The surface this binder covers is a patch of beta strands bordered by helices and loops, with many lysines, arginines and histidines among a few nonpolar side chains. It belongs to a Lactobacillales protein containing a Phage-Barnase-EndoU-ColicinE5/D-RelE like nuclease 3 domain.

Target sequence: MKIVGHLTPKVIKAFNLDYKPGEDITLSAQRKKHMEKHRQEFSDFDAIYERIPEIIAHPDYIGRHPDGQSLEYIKRIDGNVLVAVTLCDKLNVRTMFVIKDSKLKNYLNAGRAKKM

The binder is a helical minibinder of 73 residues that meets the target mainly through its third helix, with help from its first.

Starting sequence: NIFDFLYSLSNSEKEIVIEIIEIIIEILKIILELVKEAGDSPRNKKIIETLEDTIQDLWYLIDELEDEIEKNQ

Computed backbone of the complex, before any changes:
């Protein structure tokens, strides 16, 4: 379990979250195993996995899953990389995958995601 | 809502739901290949995109359920 980021006031305000600013965002080594099903979506999955702290610190877009239990940090690296972070009890990285430009456009049009 | 229901299930029940979702994904993959074989029309390309997006959303749901199982262990 390592700290990969912190919840910022800007993100809290964007979604009116009931959290304190600076709450730790953590990533367990076991979560990488669950992300393996998405490996084929990346040209270099391992390189992007190590950049999760960068994606959380400097996202291009931030979203919230319709279930209300995940934040979605999106950065345009090699594709639109989405890092999902739980909003249940603690802030943990849940998964990572790549969304198409058309899917990102739909998120923005629907108000699910916001430009940072 | 459906997410609240799914998250309330026991770990063994969540594992059963994951297996069901994996079967659905395999069925969607078969349909995807049939549409790809039917030709490269603009309509077929849109159907392919929708199927690929749906499969990704189902993998996202599996990721969510697996995370919940780990938290409850």
């Amino acid at each position: 379990m390592k700290i990969v980021g912190h919840l910022t006031p800007k993100v809290i305000k964007a979604f009116n979250l009931d959290y304190k600013p600076g709450e730790d965002i953590t990533l367990s080594a076991q979560r990488k195993k669950h992300m393996e099903k998405h490996r084929q979506e990346f040209s270099d999955f391992d390189a992007i996995y190590e950049r999760i702290p960068e994606i959380i610190a400097h996202p291009d877009y931030i979203g919230r899953h319709p279930d209300g239990q995940s934040l979605e940090y999106i950065k345009r690296i090699d594709g639109n990389v989405l890092v999902a972070v739980t909003l249940c009890d603690k802030l943990n990285v849940r998964t990572m995958f790549v969304i198409k430009d058309s899917k990102l456009k739909n998120y923005l049009n629907a108000g699910r995601a916001k430009k940072m | 809502n459906i997410f609240d229901f799914l998250y309330s299930l026991s770990n063994s029940e969540k594992e059963i739901v994951i297996e069901i979702i994996e079967i659905i994904i395999e069925i969607l993959k078969i349909i995807l290949e049939l549409v790809k074989e039917a030709g490269d029309s603009p309509r077929n390309k849109k159907i392919i995109e929708t199927l690929e997006d749906t499969i990704q959303d189902l993998w996202y749901l599996i990721d969510e359920l697996e995370d919940e199982i780990e938290k409850n262990q």

All structures and effects on binding described here come from computation, and none has been measured. Each candidate is made from, and compared with, the template, meaning the best design so far.

The first candidate carries Q56F. In the third helix, Q56 hydrogen bonds to the target's E41, K103 and V98 backbone, and rests against its F97. The mutant underperforms the template in silico. No reliable bound arrangement emerges, so its contacts are unknown, but a phenylalanine side chain cannot make those hydrogen bonds, which is the likely cost.

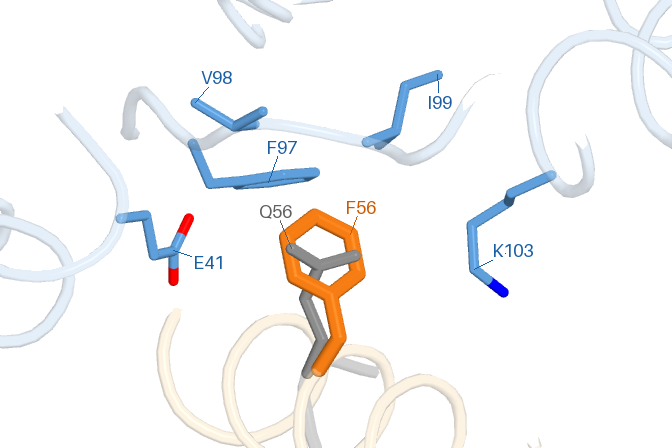
Q56F beside target E41, F97, V98 and K103, with the old side chain gray, the new one orange and target residues blue. In every panel, a dashed line is a polar contact in that particular model; the text follows the consensus of the predictions, so the two can differ.

Next door, D57Y replaces an aspartate that forms a salt bridge with target K103. This candidate also underperforms in silico and cannot be placed on the target with any certainty. Trading a compact acid for a bulky neutral ring probably leaves the lysine less well matched.

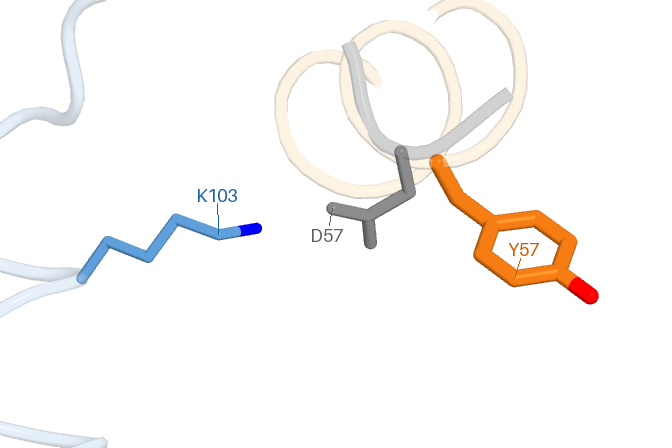
D57Y and target K103.

D57W and E70Y come together, changing that same aspartate and a glutamate near the helix's end, which pairs with target R31 and both touches and hydrogen bonds to target H34. In silico, the pair underperforms. Its position on the target is unresolved, and although losing two acids is a plausible cause, neither mutation can be singled out.

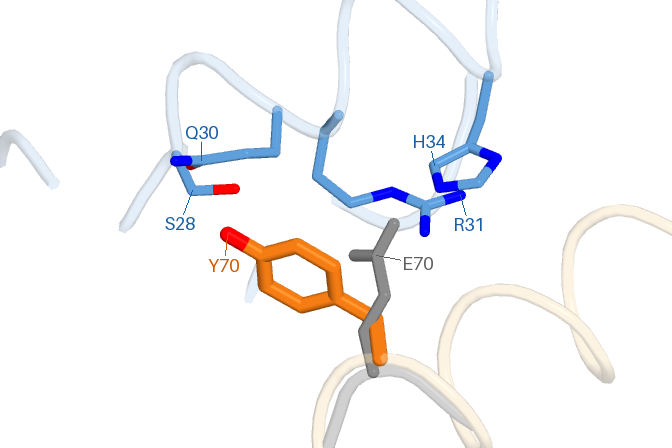
E70Y, laid onto the template's pose, near target Q30, R31 and H34.

Another candidate combines F3K with D63Q. F3, in the first helix, lies against target loop residues H65 and D67. Binder D63 forms a salt bridge with target K37 and hydrogen bonds to its H38 and T95. The combination underperforms in silico, with no dependable complex to inspect. Both mutations make the binder more positive, which may suit this basic surface poorly.

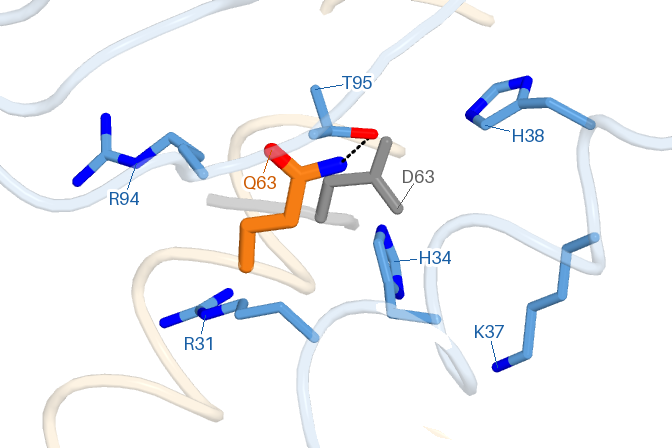
D63Q among target R31, H34, K37, H38, R94 and T95.

The binder has its own D67, which forms salt bridges with target R31 and R94, and D67N makes it neutral. This candidate matches the template in silico and is not kept. N67 hydrogen bonds to R31, while binder E68 loses its bridge to R94. Charge at position 67 seems dispensable when a similarly shaped polar group remains.

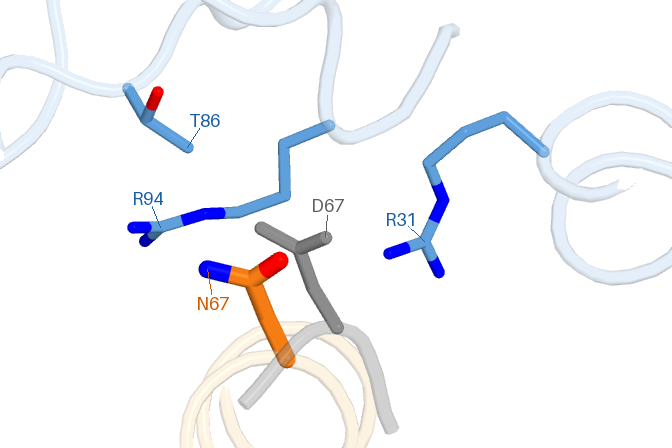
Binder D67N with target R31, T86 and R94.

Y60D changes a tyrosine that sits among target H65, A84, T95 and F97 and hydrogen bonds to target E72. The result underperforms in silico, and no clear binding mode is found. Aspartate is probably too small to cover this patch of strands, and it would bring a negative charge toward E72.

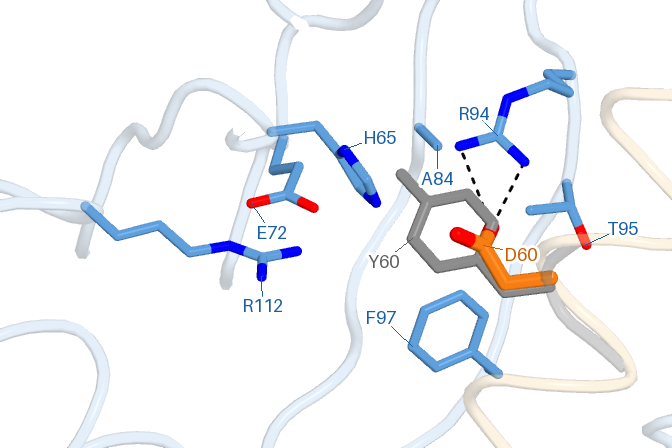
Y60D facing target H65, E72, A84, T95 and F97.

Early in the third helix, E49L replaces a glutamate that hydrogen bonds to target S102. It outperforms the template in silico and is carried forward. L49 leans on target K100, plausibly using the lysine's hydrocarbon stem as a nonpolar surface. Elsewhere, the backbone of binder D53 gains a hydrogen bond to target K103, and binder D67 settles against target R94. Binder E64 loses its bridge to R94, and binder Y7 its contact with target Q69.

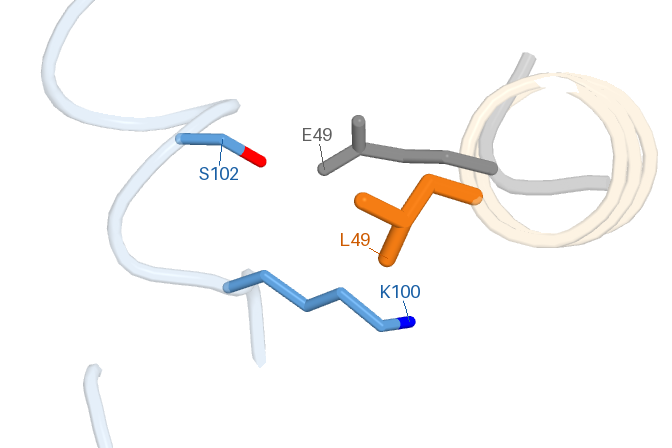
E49L alongside target K100 and S102.

On this new template, E66T alters a glutamate that touches and hydrogen bonds to target H34 and pairs with target K37. The candidate underperforms by a wide margin in silico, leaving no trustworthy view of the interface. Lost contacts may contribute, as may threonine's branching next to the backbone, which helices accommodate poorly.

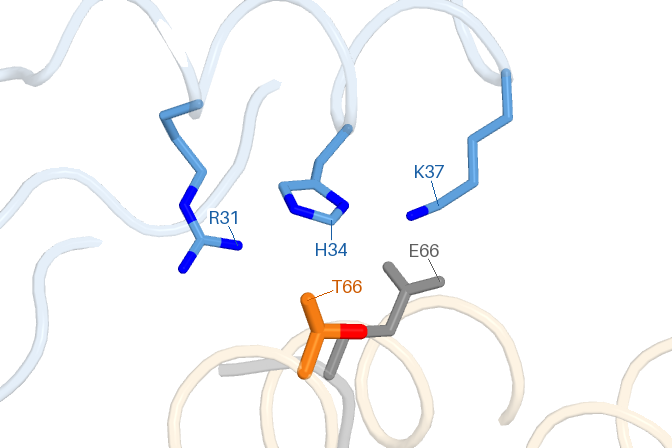
E66T near target R31, H34 and K37.

D63S shortens the aspartate that links target K37, H38 and T95. In silico it underperforms heavily. The new contacts cannot be established, but serine lacks both the charge and the reach of aspartate. That suggests the site favors a carboxylate, in keeping with the earlier candidate containing D63Q.

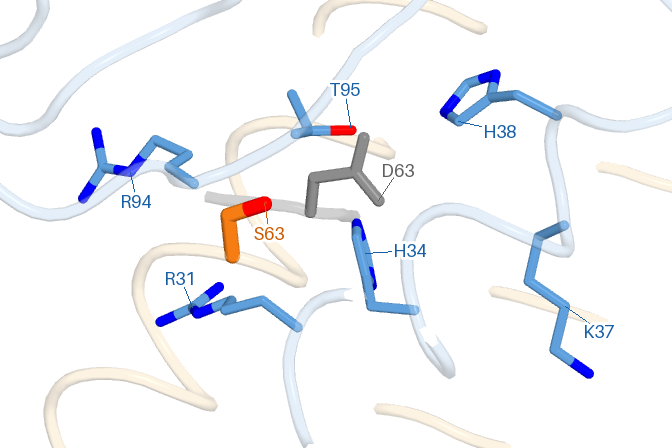
D63S with target K37, H38, T95 and their neighbors.

E52A trims a glutamate whose one contact is a salt bridge to target K100. This mutation greatly underperforms in silico, and the binder finds no well-defined placement. The bridge may help hold this end of the helix on the target, though one contact hardly explains so large a drop.

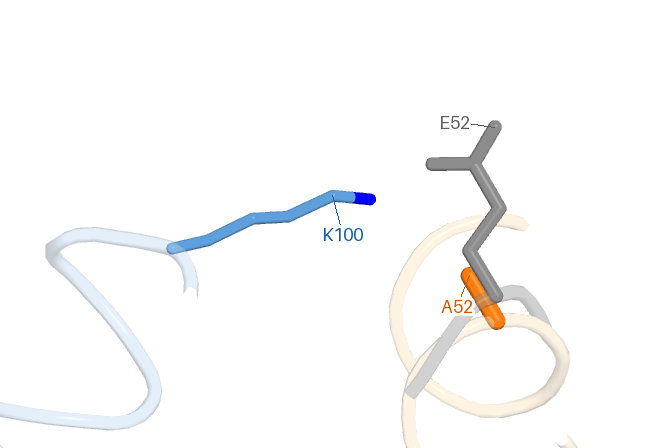
E52A opposite target K100.

E70I changes, on its own, the glutamate that engages target R31 and H34. The candidate underperforms sharply in silico and yields no interpretable complex. Like the tyrosine tried here before, isoleucine cannot form a salt bridge with arginine, so the missing acid is a likely cause.

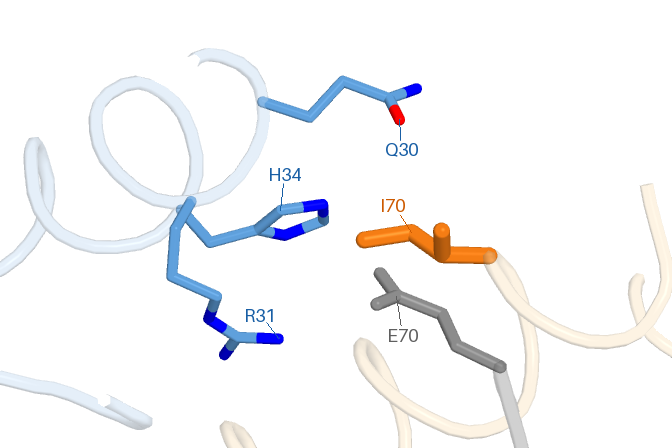
E70I beside target Q30, R31 and H34.

F3Y adds a hydroxyl to the ring that, in the current template, covers target H65, P66 and D67. It outperforms in silico and joins E49L in the template. Y3 touches the same loop residues, so local contacts do not explain the gain. Binder Y7 regains target Q69, and binder D53 exchanges its backbone hydrogen bond to target K103 for a salt bridge with target K100.

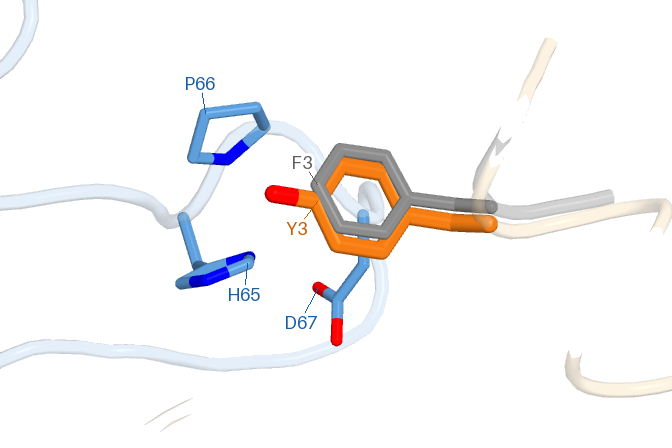
F3Y against target H65, P66 and D67.

Near the binder's C terminus, K71N replaces a lysine that touches target C88 and lies close to the like charge of target R94. The candidate comes out about level in silico, so K71 stays. N71 makes no lasting contact, and binder D53 loses its bridge to target K100. Relief from repulsion may simply offset the lost contacts.

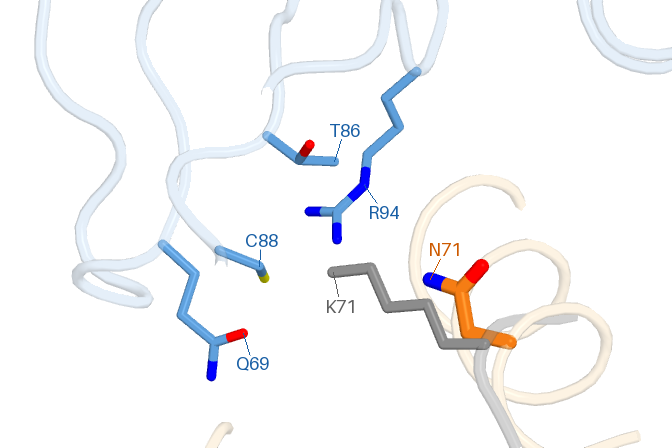
K71N near target Q69, T86, C88 and R94.

E64I changes a glutamate that lies against target H65 and R94, hydrogen bonds to H65 and sits near the target's acidic D67. This candidate far outperforms the template in silico and takes its place. I64 still touches H65 and R94, binder Y7 gains a hydrogen bond to R94, and binder D53 returns to target K103 with packing and a backbone hydrogen bond. The likely benefit is that isoleucine fills the space without repelling the nearby aspartate.

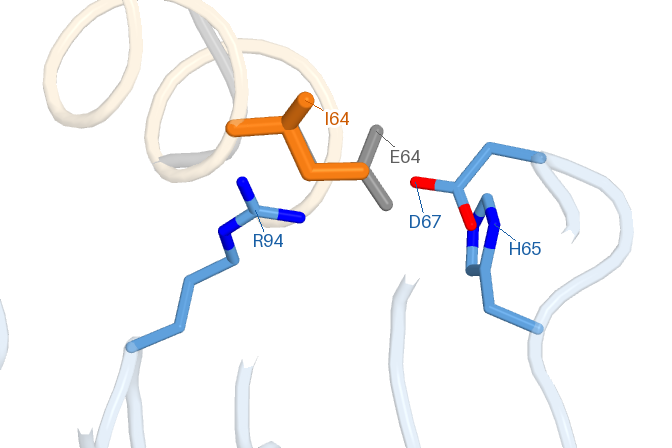
E64I among target H65, D67 and R94.

E52M and D57E together change the acids that pair with target K100 and K103, respectively. In silico, the double mutant underperforms. M52 only grazes K100, whereas E57 keeps the bridge to K103, packs against it and hydrogen bonds to target Y107. Binder D53 loses its hold on K103, and binder I64 parts from target H65. Losing the K100 bridge would fit the E52A result, but the two mutations cannot be separated here.

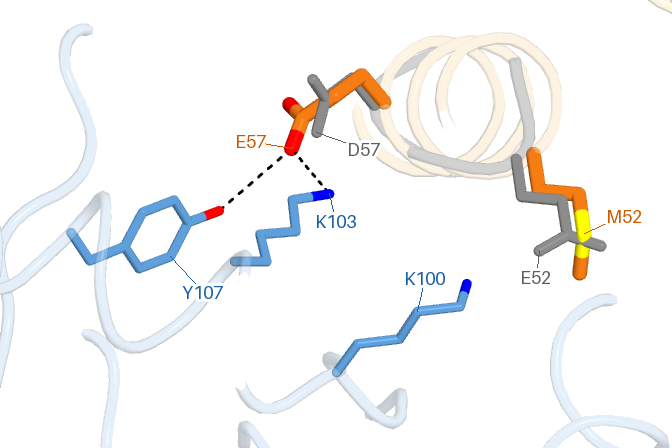
E52M and D57E with target K100, K103 and Y107.

W59Q is paired with E66S. Binder W59 rests on target K37, while E66 bridges to that lysine and contacts target H34. The pair outperforms in silico, and both mutations are kept. Q59 lies against target K37 and H38, and S66 hydrogen bonds to target R31 and H34. Binder Y7 also reaches target C88, the backbone of binder D63 hydrogen bonds to target R31, and binder D67 bonds to target N92. Smaller polar side chains may let the helix seat more closely, though neither mutation can claim the gain alone. The contrast with E66T could reflect serine's lack of branching or the changed residues around it.

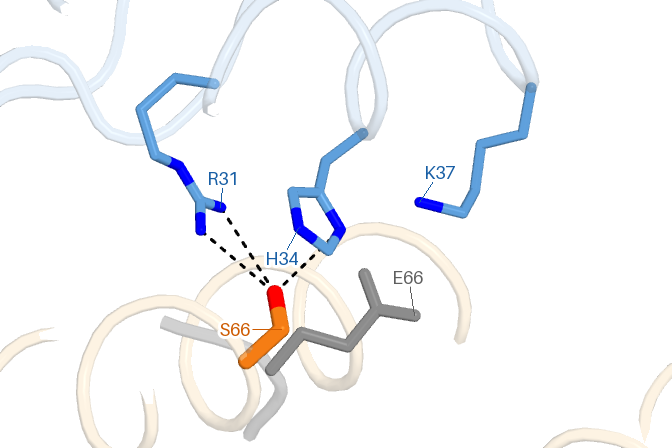
E66S facing target R31, H34 and K37.

That candidate is the best overall. With F3Y, E49L, W59Q, E64I and E66S, it far outperforms the starting design in silico.

Final sequence: NIYDFLYSLSNSEKEIVIEIIEIIIEILKIILELVKEAGDSPRNKKIILTLEDTIQDLQYLIDILSDEIEKNQ

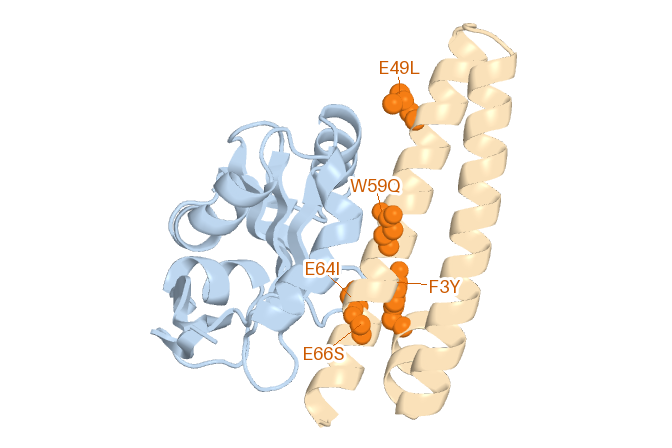
The final complex, with the target pale blue, the binder pale orange and side chains that differ from the start as orange spheres.

The predictions favor a helix with tyrosine at binder position 60 covering the target's strands, and glutamine at 56 hydrogen bonding beside it. Around this center, they favor acids at 52, 57, 63 and 70, facing target K100, K103, K37 and R31, respectively. Aliphatic side chains do better than glutamate at 49, along the stem of target K100, and especially at 64, near target D67. Tyrosine at 3 suits the target's loop, and glutamine at 59 with serine at 66 is favored as a pair. Binder positions 67 and 71 each tolerate asparagine.

The same predictions argue against aromatic rings at 56 or 57, aspartate at 60, threonine at 66 and removing any of the four favored acids. Even on this basic surface, an acid's expected value depends on its immediate neighbors.